Scientist: The target is a cupin 2 conserved barrel domain protein from Halobacteria, possibly just one domain of it: MPDVTSLETLEEAPHAEVFEERTPRTVRLQLDADDRVPKHRHPESNVVIHLIDGAVDLTLGEEVFGLEPGDVVRFDGDQDVSPYAVEDSTALVVFAPKTDA

Our starting binder is an antibody Fv, numbered sequentially along each chain: VH: EVQLVQSGAEVKKPGASVKVSCKASGYTSTRLFMHWVRQAPGQGLEWIGGILPKSGTTKYRQKFQGRVTMTADTSTSTVYMELSSLRSEDTAVYYCARQYDDYEKKILIEGLAVWGQGTLVTVSS VL: DVQVTQSPSSLSASVGDRVTITCRSSQSSDDPNVFIFISWYLHKPGKAPQLLIYEVSSRLSGVPDRFSGSGSGTDFTLTISSLQPEDFATYYCMQTYNGLRTFGQGTKVEIK

The predicted pose of the binder on its target:
């Protein structure tokens, strides 16, 4: 049976686990304007971010990439990652485990 | 290069209001908040709040909620901070400040890297 | 109501000395959804503040490598490895938490 979650019912922020199941791990990222998640790494995963609403400037390593609603980005999690909310923003984040590290 | 140029010094009586402007020149981004910070004589730096020029969204330190209003005019790249019901304790140098970004170079600096020259506001009877 | 406590309030040191300034947040952070950013500023009379360090330990381009930042949890440090004559100034940490900025009280560094 599939697990189904409505993102708007989640209460935790900026990160809320979307499912109990962690393969794949799925997180709702919700940031108020001017909020940021500090630089961090996900060395065991490739990461997919789908921006649903708002505007996010995503730092990957030393560079910043602008995301608009509807954008999907995929990157290697073994680098500094830090999303900054230009506006109140909601995104879906999926962690795809790498094979054989 | 971004420069922030503020309006000139003001002298006000208690109970009045003051409106300080901050104009950005050179490369500028509407994607970042403009912040206001003050320093009273003999005191440290104090954050007042900030405004996102693109949307007009504001965040204020609780202490100033109800007395401060920030506005932006994106057509002139100018933000304003108005402080009402002035008291002698509001005598301070007021700075605008922001983070630095360069969208074409994909650079975003988290701290307040760009500052205006400061505006002295004196409140005296 | 977040408070940021900086110490010492002042210090005197000689050129070449190692100087350490600390910044402590009243905000406890064992919640994975709580983030604290620390930046450090230099401020001289008659001039605007200058950013030195952002995101705890990242040095702004053009800032001499004698300045470094470190720390985690609630305790953060600015270190000047070899104090120079131009380094006498007041130093501030600033915490960013939930989009709110809070400055420490400042540390005045005087050169003997």
């Amino acid at each position: 049976m599939p697990d189904v979650t409505s993102l708007e019912t989640l209460e935790e922020a900026p990160h809320a686990e979307v499912f109990e199941e962690r393969t794949p791990r799925t997180v709702r990222l919700q940031l108020d304007a001017d909020d940021r998640v500090p630089k961090h790494r996900h060395p065991e995963s490739n990461v997919v971010i789908h921006l649903i609403d708002g505007a996010v400037d995503l730092t990957l390593g030393e560079e910043v990439f602008g995301l608009e609603p509807g954008d999907v980005v995929r990157f290697d999690g073994d680098q500094d990652v830090s999303p900054y909310a230009v506006e109140d923003s909601t995104a879906l984040v999926v962690f795809a485990p790498k094979t054989d590290a | 290069e971004v420069q922030l140029v503020q309006s000139g010094a003001e002298v006000k009586k208690p109970g009045a209001s003051v409106k300080v402007s901050c104009k950005a020149s050179g490369y500028t981004s509407t994607r970042l908040f403009m912040h206001w910070v003050r320093q009273a004589p003999g005191q440290g730096l104090e954050w007042i709040g900030g405004i996102l020029p693109k949307s007009g969204t504001t965040k204020y330190r609780q202490k100033f909620q109800g007395r401060v209003t920030m506005t932006a005019d994106t057509s002139t790249s100018t933000v304003y901070m108005e402080l009402s019901s002035l008291r002698s304790e509001d005598t301070a140098v007021y700075y605008c400040a922001r983070q630095y970004d360069d969208y074409e170079k994909k650079i975003l600096i988290e701290g307040l890297a760009v500052w205006g020259q400061g505006t002295l506001v004196t409140v005296s009877s | 109501d977040v408070q940021v406590t900086q110490s010492p309030s002042s210090l005197s040191a000689s050129v070449g000395d190692r100087v350490t300034i600390t910044c402590r947040s009243s905000q406890s952070s064992d919640d994975p959804n709580v983030f604290i950013f620390i930046s450090w500023y230099l401020h001289k009379p008659g001039k605007a503040p200058q950013l030195l360090i952002y995101e705890v330990s990242s040095r702004l381009s053009g800032v001499p490598d004698r300045f470094s930042g470190s720390g985690s949890g609630t305790d953060f440090t600015l270190t000047i490895s070899s104090l120079q004559p131009e380094d006498f100034a007041t130093y501030y940490c600033m915490q960013t938490y939930n989009g709110l900025r809070t400055f420490g009280q400042g540390t005045k560094v005087e050169i003997k």

Where does it sit?

Colleague: Across strands and loops rich in acidic residues, including the target's Asp34, Asp35, Asp57 and Glu87. Target Pro14, Pro38, Tyr84 and Val86 offer nonpolar surface. All the structures and outcomes we discuss are computed, not measured.

Scientist: The first candidate changes heavy Arg31 to Ile and heavy Lys106 to Leu. The arginine pairs with target Asp57 and touches Val86; the lysine lies along target Glu63, Val64 and Phe65. How is predicted binding affected?

Colleague: Very negatively, and no reliable pose emerges. Removing two positive charges beside acidic residues may be responsible, though their effects can't be separated.

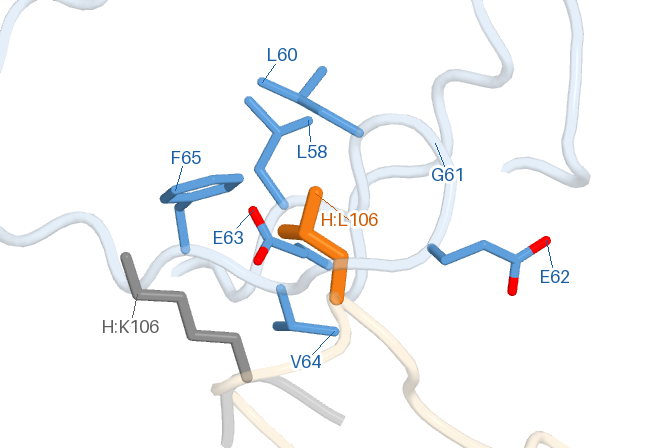
Heavy Lys106 to Leu, overlaid near target Glu63, Val64 and Phe65, with the old side chain gray, the new orange and the target blue. Dashes in these pictures mark polar contacts in a single prediction; some don't hold up in repeat predictions, and the text doesn't count them.

Scientist: Next come heavy Ile107 to Asn and light Asn33 to Phe. The isoleucine grazes target Val64, while light Asn33 hydrogen-bonds to target Ala13 and His15. Is this a worse binder than the working design?

Colleague: Yes, it's predicted to bind far worse, with no dependable placement. Phenylalanine cannot make asparagine's side-chain hydrogen bonds and may crowd that loop.

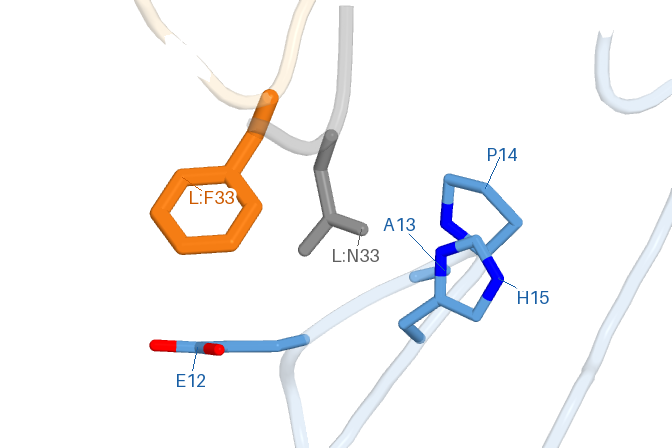
Light Asn33 to Phe, overlaid near target Ala13, Pro14 and His15.

Scientist: Heavy Leu52 brushes target Val86, and light Phe37 rests on target Arg36 and Pro38. Does changing heavy Leu52 to Tyr and light Phe37 to Leu strengthen the hold?

Colleague: No, modelled binding gets much weaker and the pose is uncertain. Either added bulk in CDR-H2 or the lost ring in CDR-L1 could be responsible.

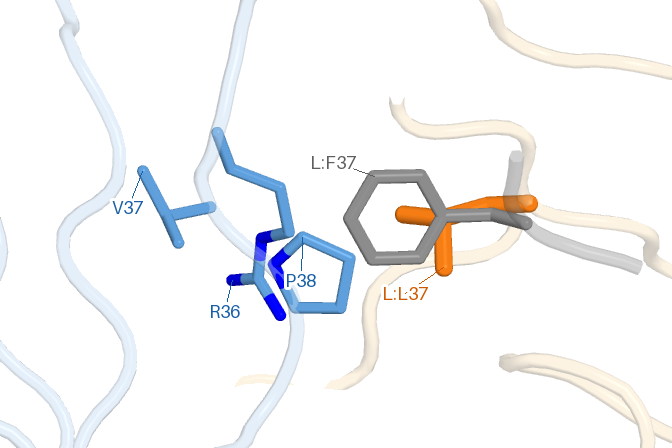
Light Phe37 to Leu beside target Arg36, Val37 and Pro38.

Scientist: Take heavy Arg31 to Tyr with light Phe35 to Tyr. The arginine bridges to target Asp57; the phenylalanine covers target Pro14, His15, Val37 and Pro38. Stronger binder or weaker?

Colleague: A much weaker one in the prediction, with no settled pose. Tyrosine cannot supply the salt bridge, and burying a hydroxyl at light position 35 may also cost something.

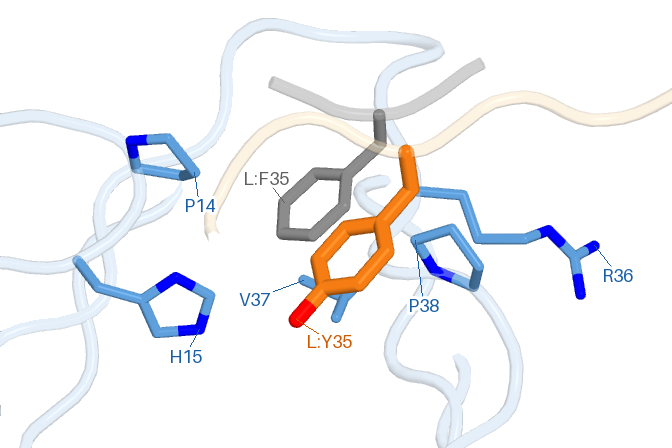
Light Phe35 to Tyr among target Pro14, His15, Val37 and Pro38.

Scientist: How is binding affected by heavy Lys106 to Arg alone, where the backbone hydrogen-bonds to target Val64?

Colleague: It isn't, really, as modelled. Arginine keeps lysine's contacts and adds a hydrogen bond to that valine's backbone, while heavy Leu108 loses touch with it. These may cancel out.

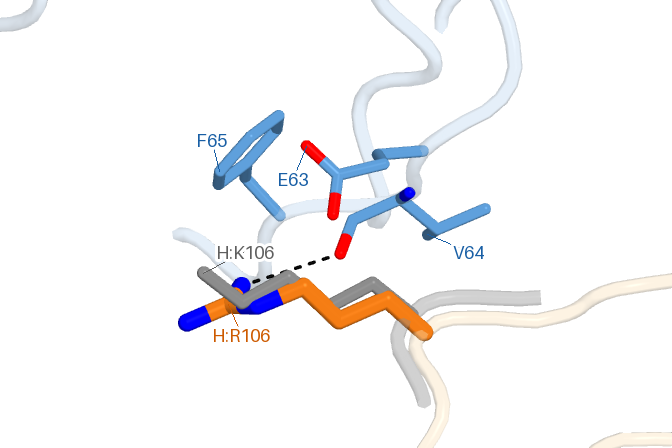
Heavy Lys106 to Arg along target Glu63, Val64 and Phe65.

Scientist: Heavy Ile107 only skims target Val64. Is the binder worse after heavy Ile107 to Leu?

Colleague: No, it's expected to bind about the same, so we keep the starting design. Leucine is equally peripheral, which probably explains the tolerance despite some shifted packing nearby.

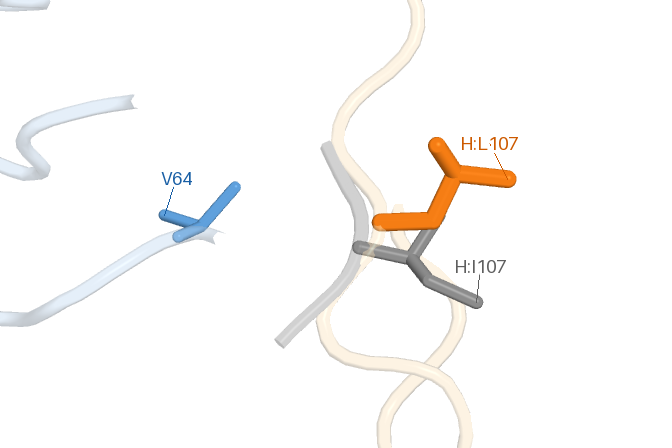
Heavy Ile107 to Leu beside target Val64.

Scientist: Now light Phe35 to Ile and light Gly99 to Lys. The ring lies against target Pro14 and Pro38, and the glycine's backbone bonds to target Asp35. Does that strengthen the hold?

Colleague: No, predicted binding gets weaker, without a trustworthy pose. Isoleucine may cover the prolines less well, or lysine may disturb the backbone of CDR-L3.

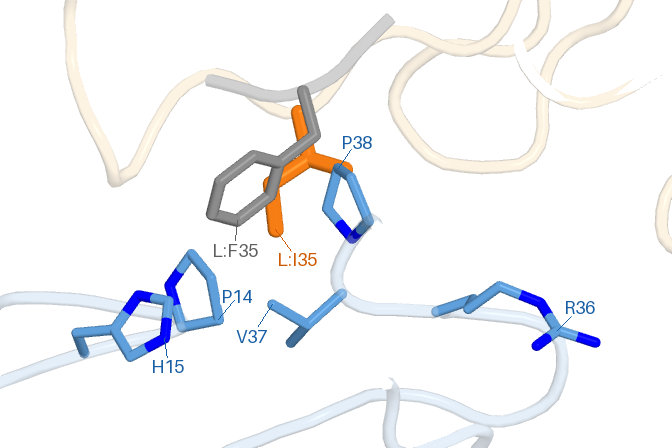
Light Phe35 to Ile near target Pro14, His15 and Pro38.

Scientist: Heavy Lys54, in CDR-H2, forms a salt bridge with target Glu87. Which better describes heavy Lys54 to Arg, stronger or weaker?

Colleague: A stronger binder by prediction, and it becomes the working design. Arginine keeps the bridge and also lies against target Val86. Its longer, flat-ended side chain probably adds enough packing to outweigh contacts lost elsewhere, including light Asn33's hydrogen bond to target Ala13.

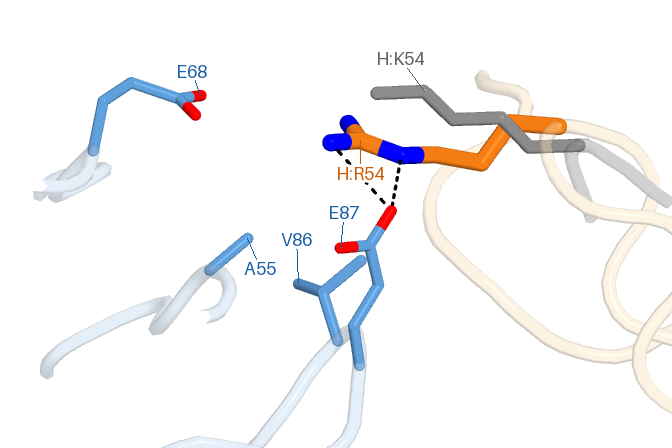
Heavy Lys54 to Arg near target Glu68, Val86 and Glu87.

Scientist: Heavy Lys105 has no lasting target contact, and light Asn98 just reaches target Asp35. How do heavy Lys105 to Ser and light Asn98 to Lys affect binding?

Colleague: Positively, in the prediction, and both carry forward. Neither gains a contact, so the contacts don't explain it. Positive charge near target Asp35 might help at a distance.

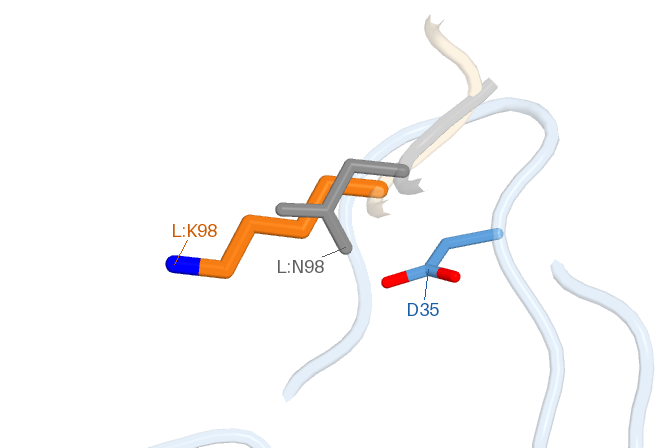
Light Asn98 to Lys beside target Asp35.

Scientist: Heavy Leu52 now rests on target Val86, and heavy Lys106 on target Glu63 and Val64. Is the binder worse with heavy Leu52 to Val and heavy Lys106 to Trp?

Colleague: Yes, computed binding is far worse, and its placement is unresolved. Valine may fall short of its partner, while tryptophan may fit poorly against the strand.

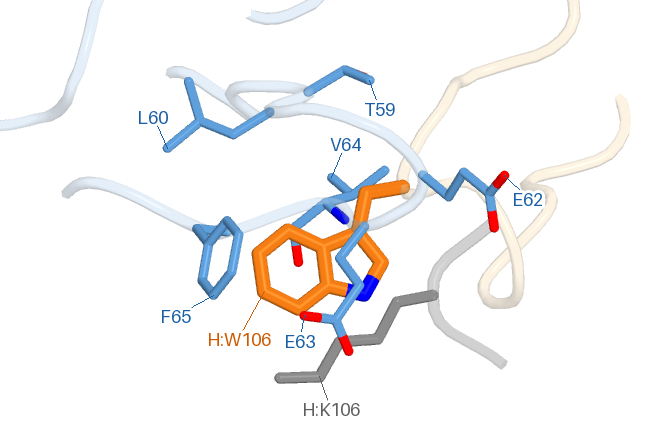
Heavy Lys106 to Trp, overlaid near target Glu63, Val64 and Phe65.

Scientist: Suppose heavy Lys106 to Trp, at that same strand, comes with heavy His35 to Tyr. The histidine grazes target Asp34. Does this strengthen the hold?

Colleague: No, modelled binding weakens, and the antibody sits differently. The tyrosine makes no stable contact, while tryptophan settles among target His40, Pro83, Phe95 and others. It may prefer that more hydrophobic setting, but extensive local contact needn't improve the whole interface.

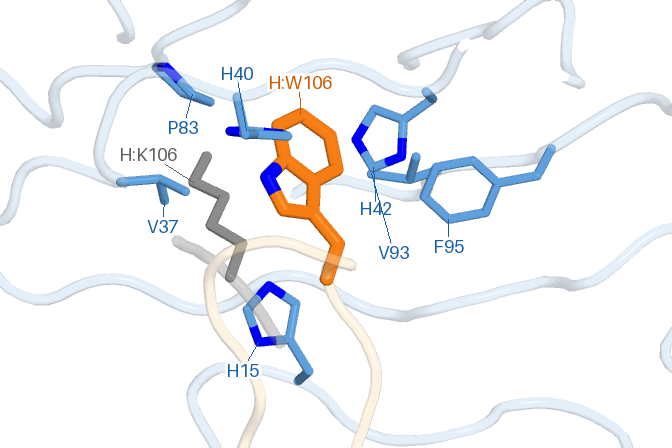
Heavy Lys106 to Trp, with the binders overlaid, among target His40, Pro83 and Phe95.

Scientist: Consider heavy Arg54 to Tyr with light Asn33 to Asp. The arginine engages target Val86 and Glu87; the asparagine, target Ala13 through His15. Stronger or weaker?

Colleague: Neither; predicted binding is equivalent, and the working design stays. Tyrosine makes only glancing contacts, while aspartate still touches target Pro14 and bonds to His15. New hydrogen bonds from heavy Ser55 and Thr57 to target Glu87 may offset the lost salt bridge.

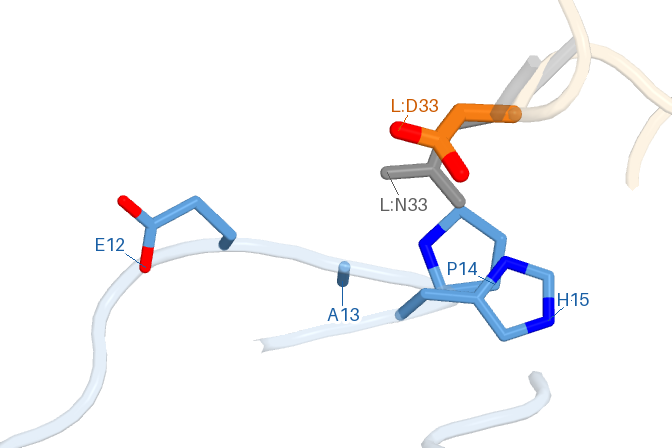
Light Asn33 to Asp beside target Ala13, Pro14 and His15.

Scientist: Light Phe37 lies on target Arg36 and Pro38, and light Gly99 now only brushes target Asp34 and Asp35. How do light Phe37 to Tyr and light Gly99 to His affect binding?

Colleague: Negatively, as computed. Tyrosine preserves the packing and histidine hardly engages, but heavy Lys59 loses its hydrogen bond to target Ala33. Replacing glycine may nudge that loop, though the added hydroxyl could also matter.

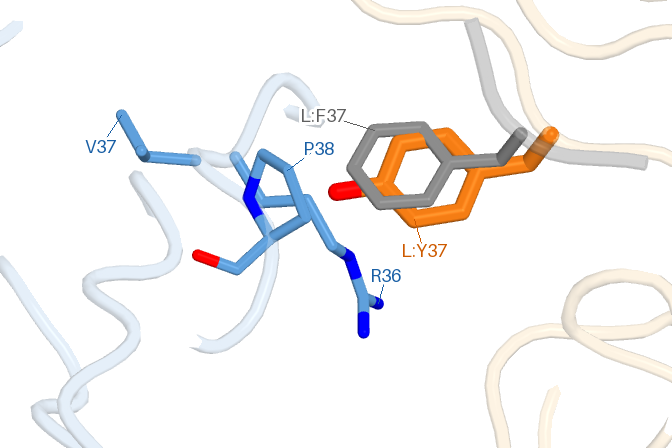
Light Phe37 to Tyr against target Arg36, Val37 and Pro38.

Scientist: Light Arg101, in CDR-L3, makes a salt bridge with target Asp34. Is the binder worse after light Arg101 to Ser?

Colleague: Yes, it's predicted to bind far worse, with no convincing pose. Serine is short and neutral, and since this change comes alone, the charge pair looks like an anchor.

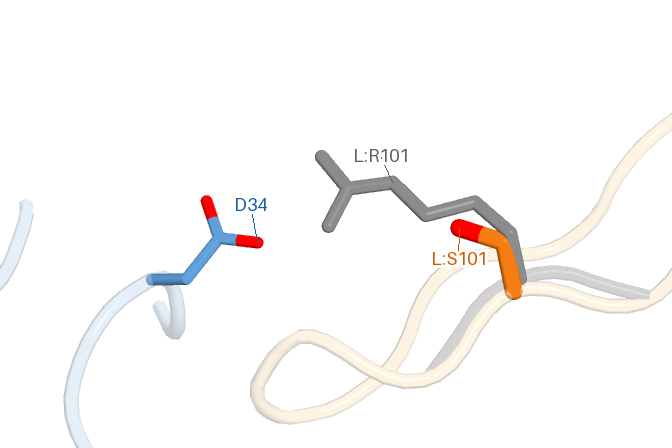
Light Arg101 to Ser, overlaid beside target Asp34.

Scientist: Does light Phe35 to Met, replacing the ring against target Pro14, His15, Val37 and Pro38, strengthen the hold?

Colleague: No, expected binding gets weaker. Methionine reaches target Leu31 and Arg36 but gives up His15, and light Asn33 loses some packing too. A rigid ring probably supports this patch better than a flexible chain.

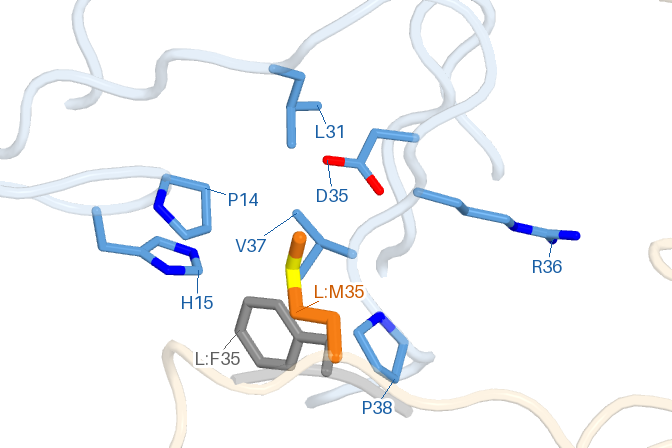
Light Phe35 to Met among target Pro14, His15, Leu31 and Pro38.

Scientist: What about heavy Lys106 to Gly with light Leu100 to Arg? The lysine contacts target Glu63 and Val64; the leucine has no steady target partner. Stronger or weaker?

Colleague: A stronger binder as modelled, and both changes stay. Glycine bonds backbone to backbone with target Glu62, and heavy Tyr103 gains a hydrogen bond to target Asp57. Flexibility may let CDR-H3 resettle. The arginine makes no persistent contact but could attract the acidic surface, so neither change earns sole credit.

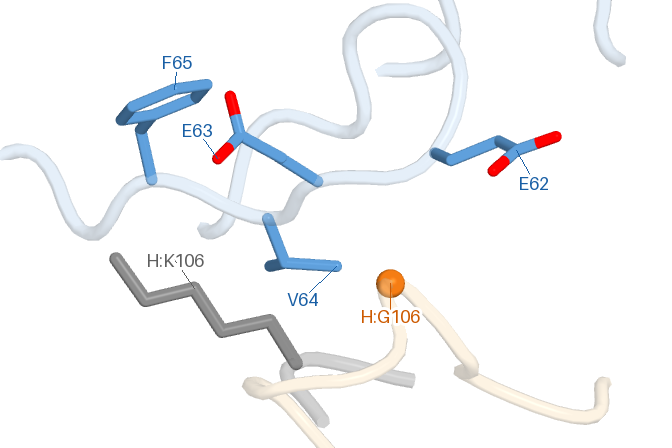
Heavy Lys106 to Gly along target Glu62, Glu63 and Val64.

Scientist: Which design is best overall?

Colleague: That one, with a confident pose and far better predicted binding than the start. It carries heavy Arg54, Ser105 and Gly106, plus light Lys98 and Arg100: VH: EVQLVQSGAEVKKPGASVKVSCKASGYTSTRLFMHWVRQAPGQGLEWIGGILPRSGTTKYRQKFQGRVTMTADTSTSTVYMELSSLRSEDTAVYYCARQYDDYESGILIEGLAVWGQGTLVTVSS VL: DVQVTQSPSSLSASVGDRVTITCRSSQSSDDPNVFIFISWYLHKPGKAPQLLIYEVSSRLSGVPDRFSGSGSGTDFTLTISSLQPEDFATYYCMQTYKGRRTFGQGTKVEIK

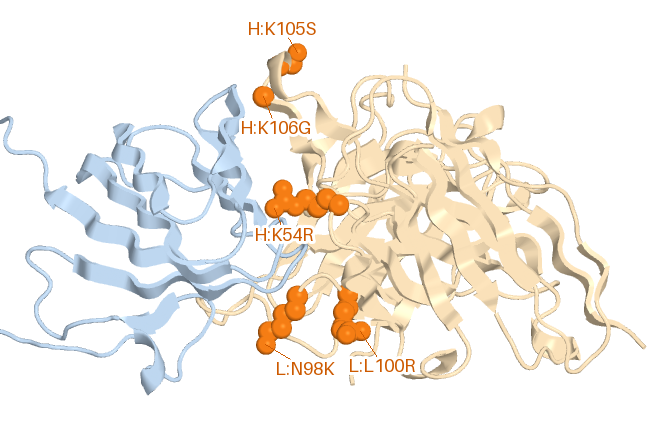
The final complex, with the target pale blue, the binder pale orange and side chains that differ from the start as orange spheres.

Scientist: So what does this target want from a binder?

Colleague: The predictions favor positive side chains facing its acids: light Arg101 at target Asp34, heavy Arg54 at target Glu87 and Glu68, and, less certainly, heavy Arg31 at target Asp57. They favor phenylalanine at light position 35, and probably 37, over the target's prolines, with a small hydrogen-bonding residue at light position 33 beside target His15. Heavy position 106 can make its contact through backbone alone.

They disfavor trading light Arg101 for serine or light Phe35 for a flexible chain. Bulky hydrophobic residues at heavy position 106 or light position 33, and large replacements for light Gly99, also look best avoided, though that evidence comes only from paired changes.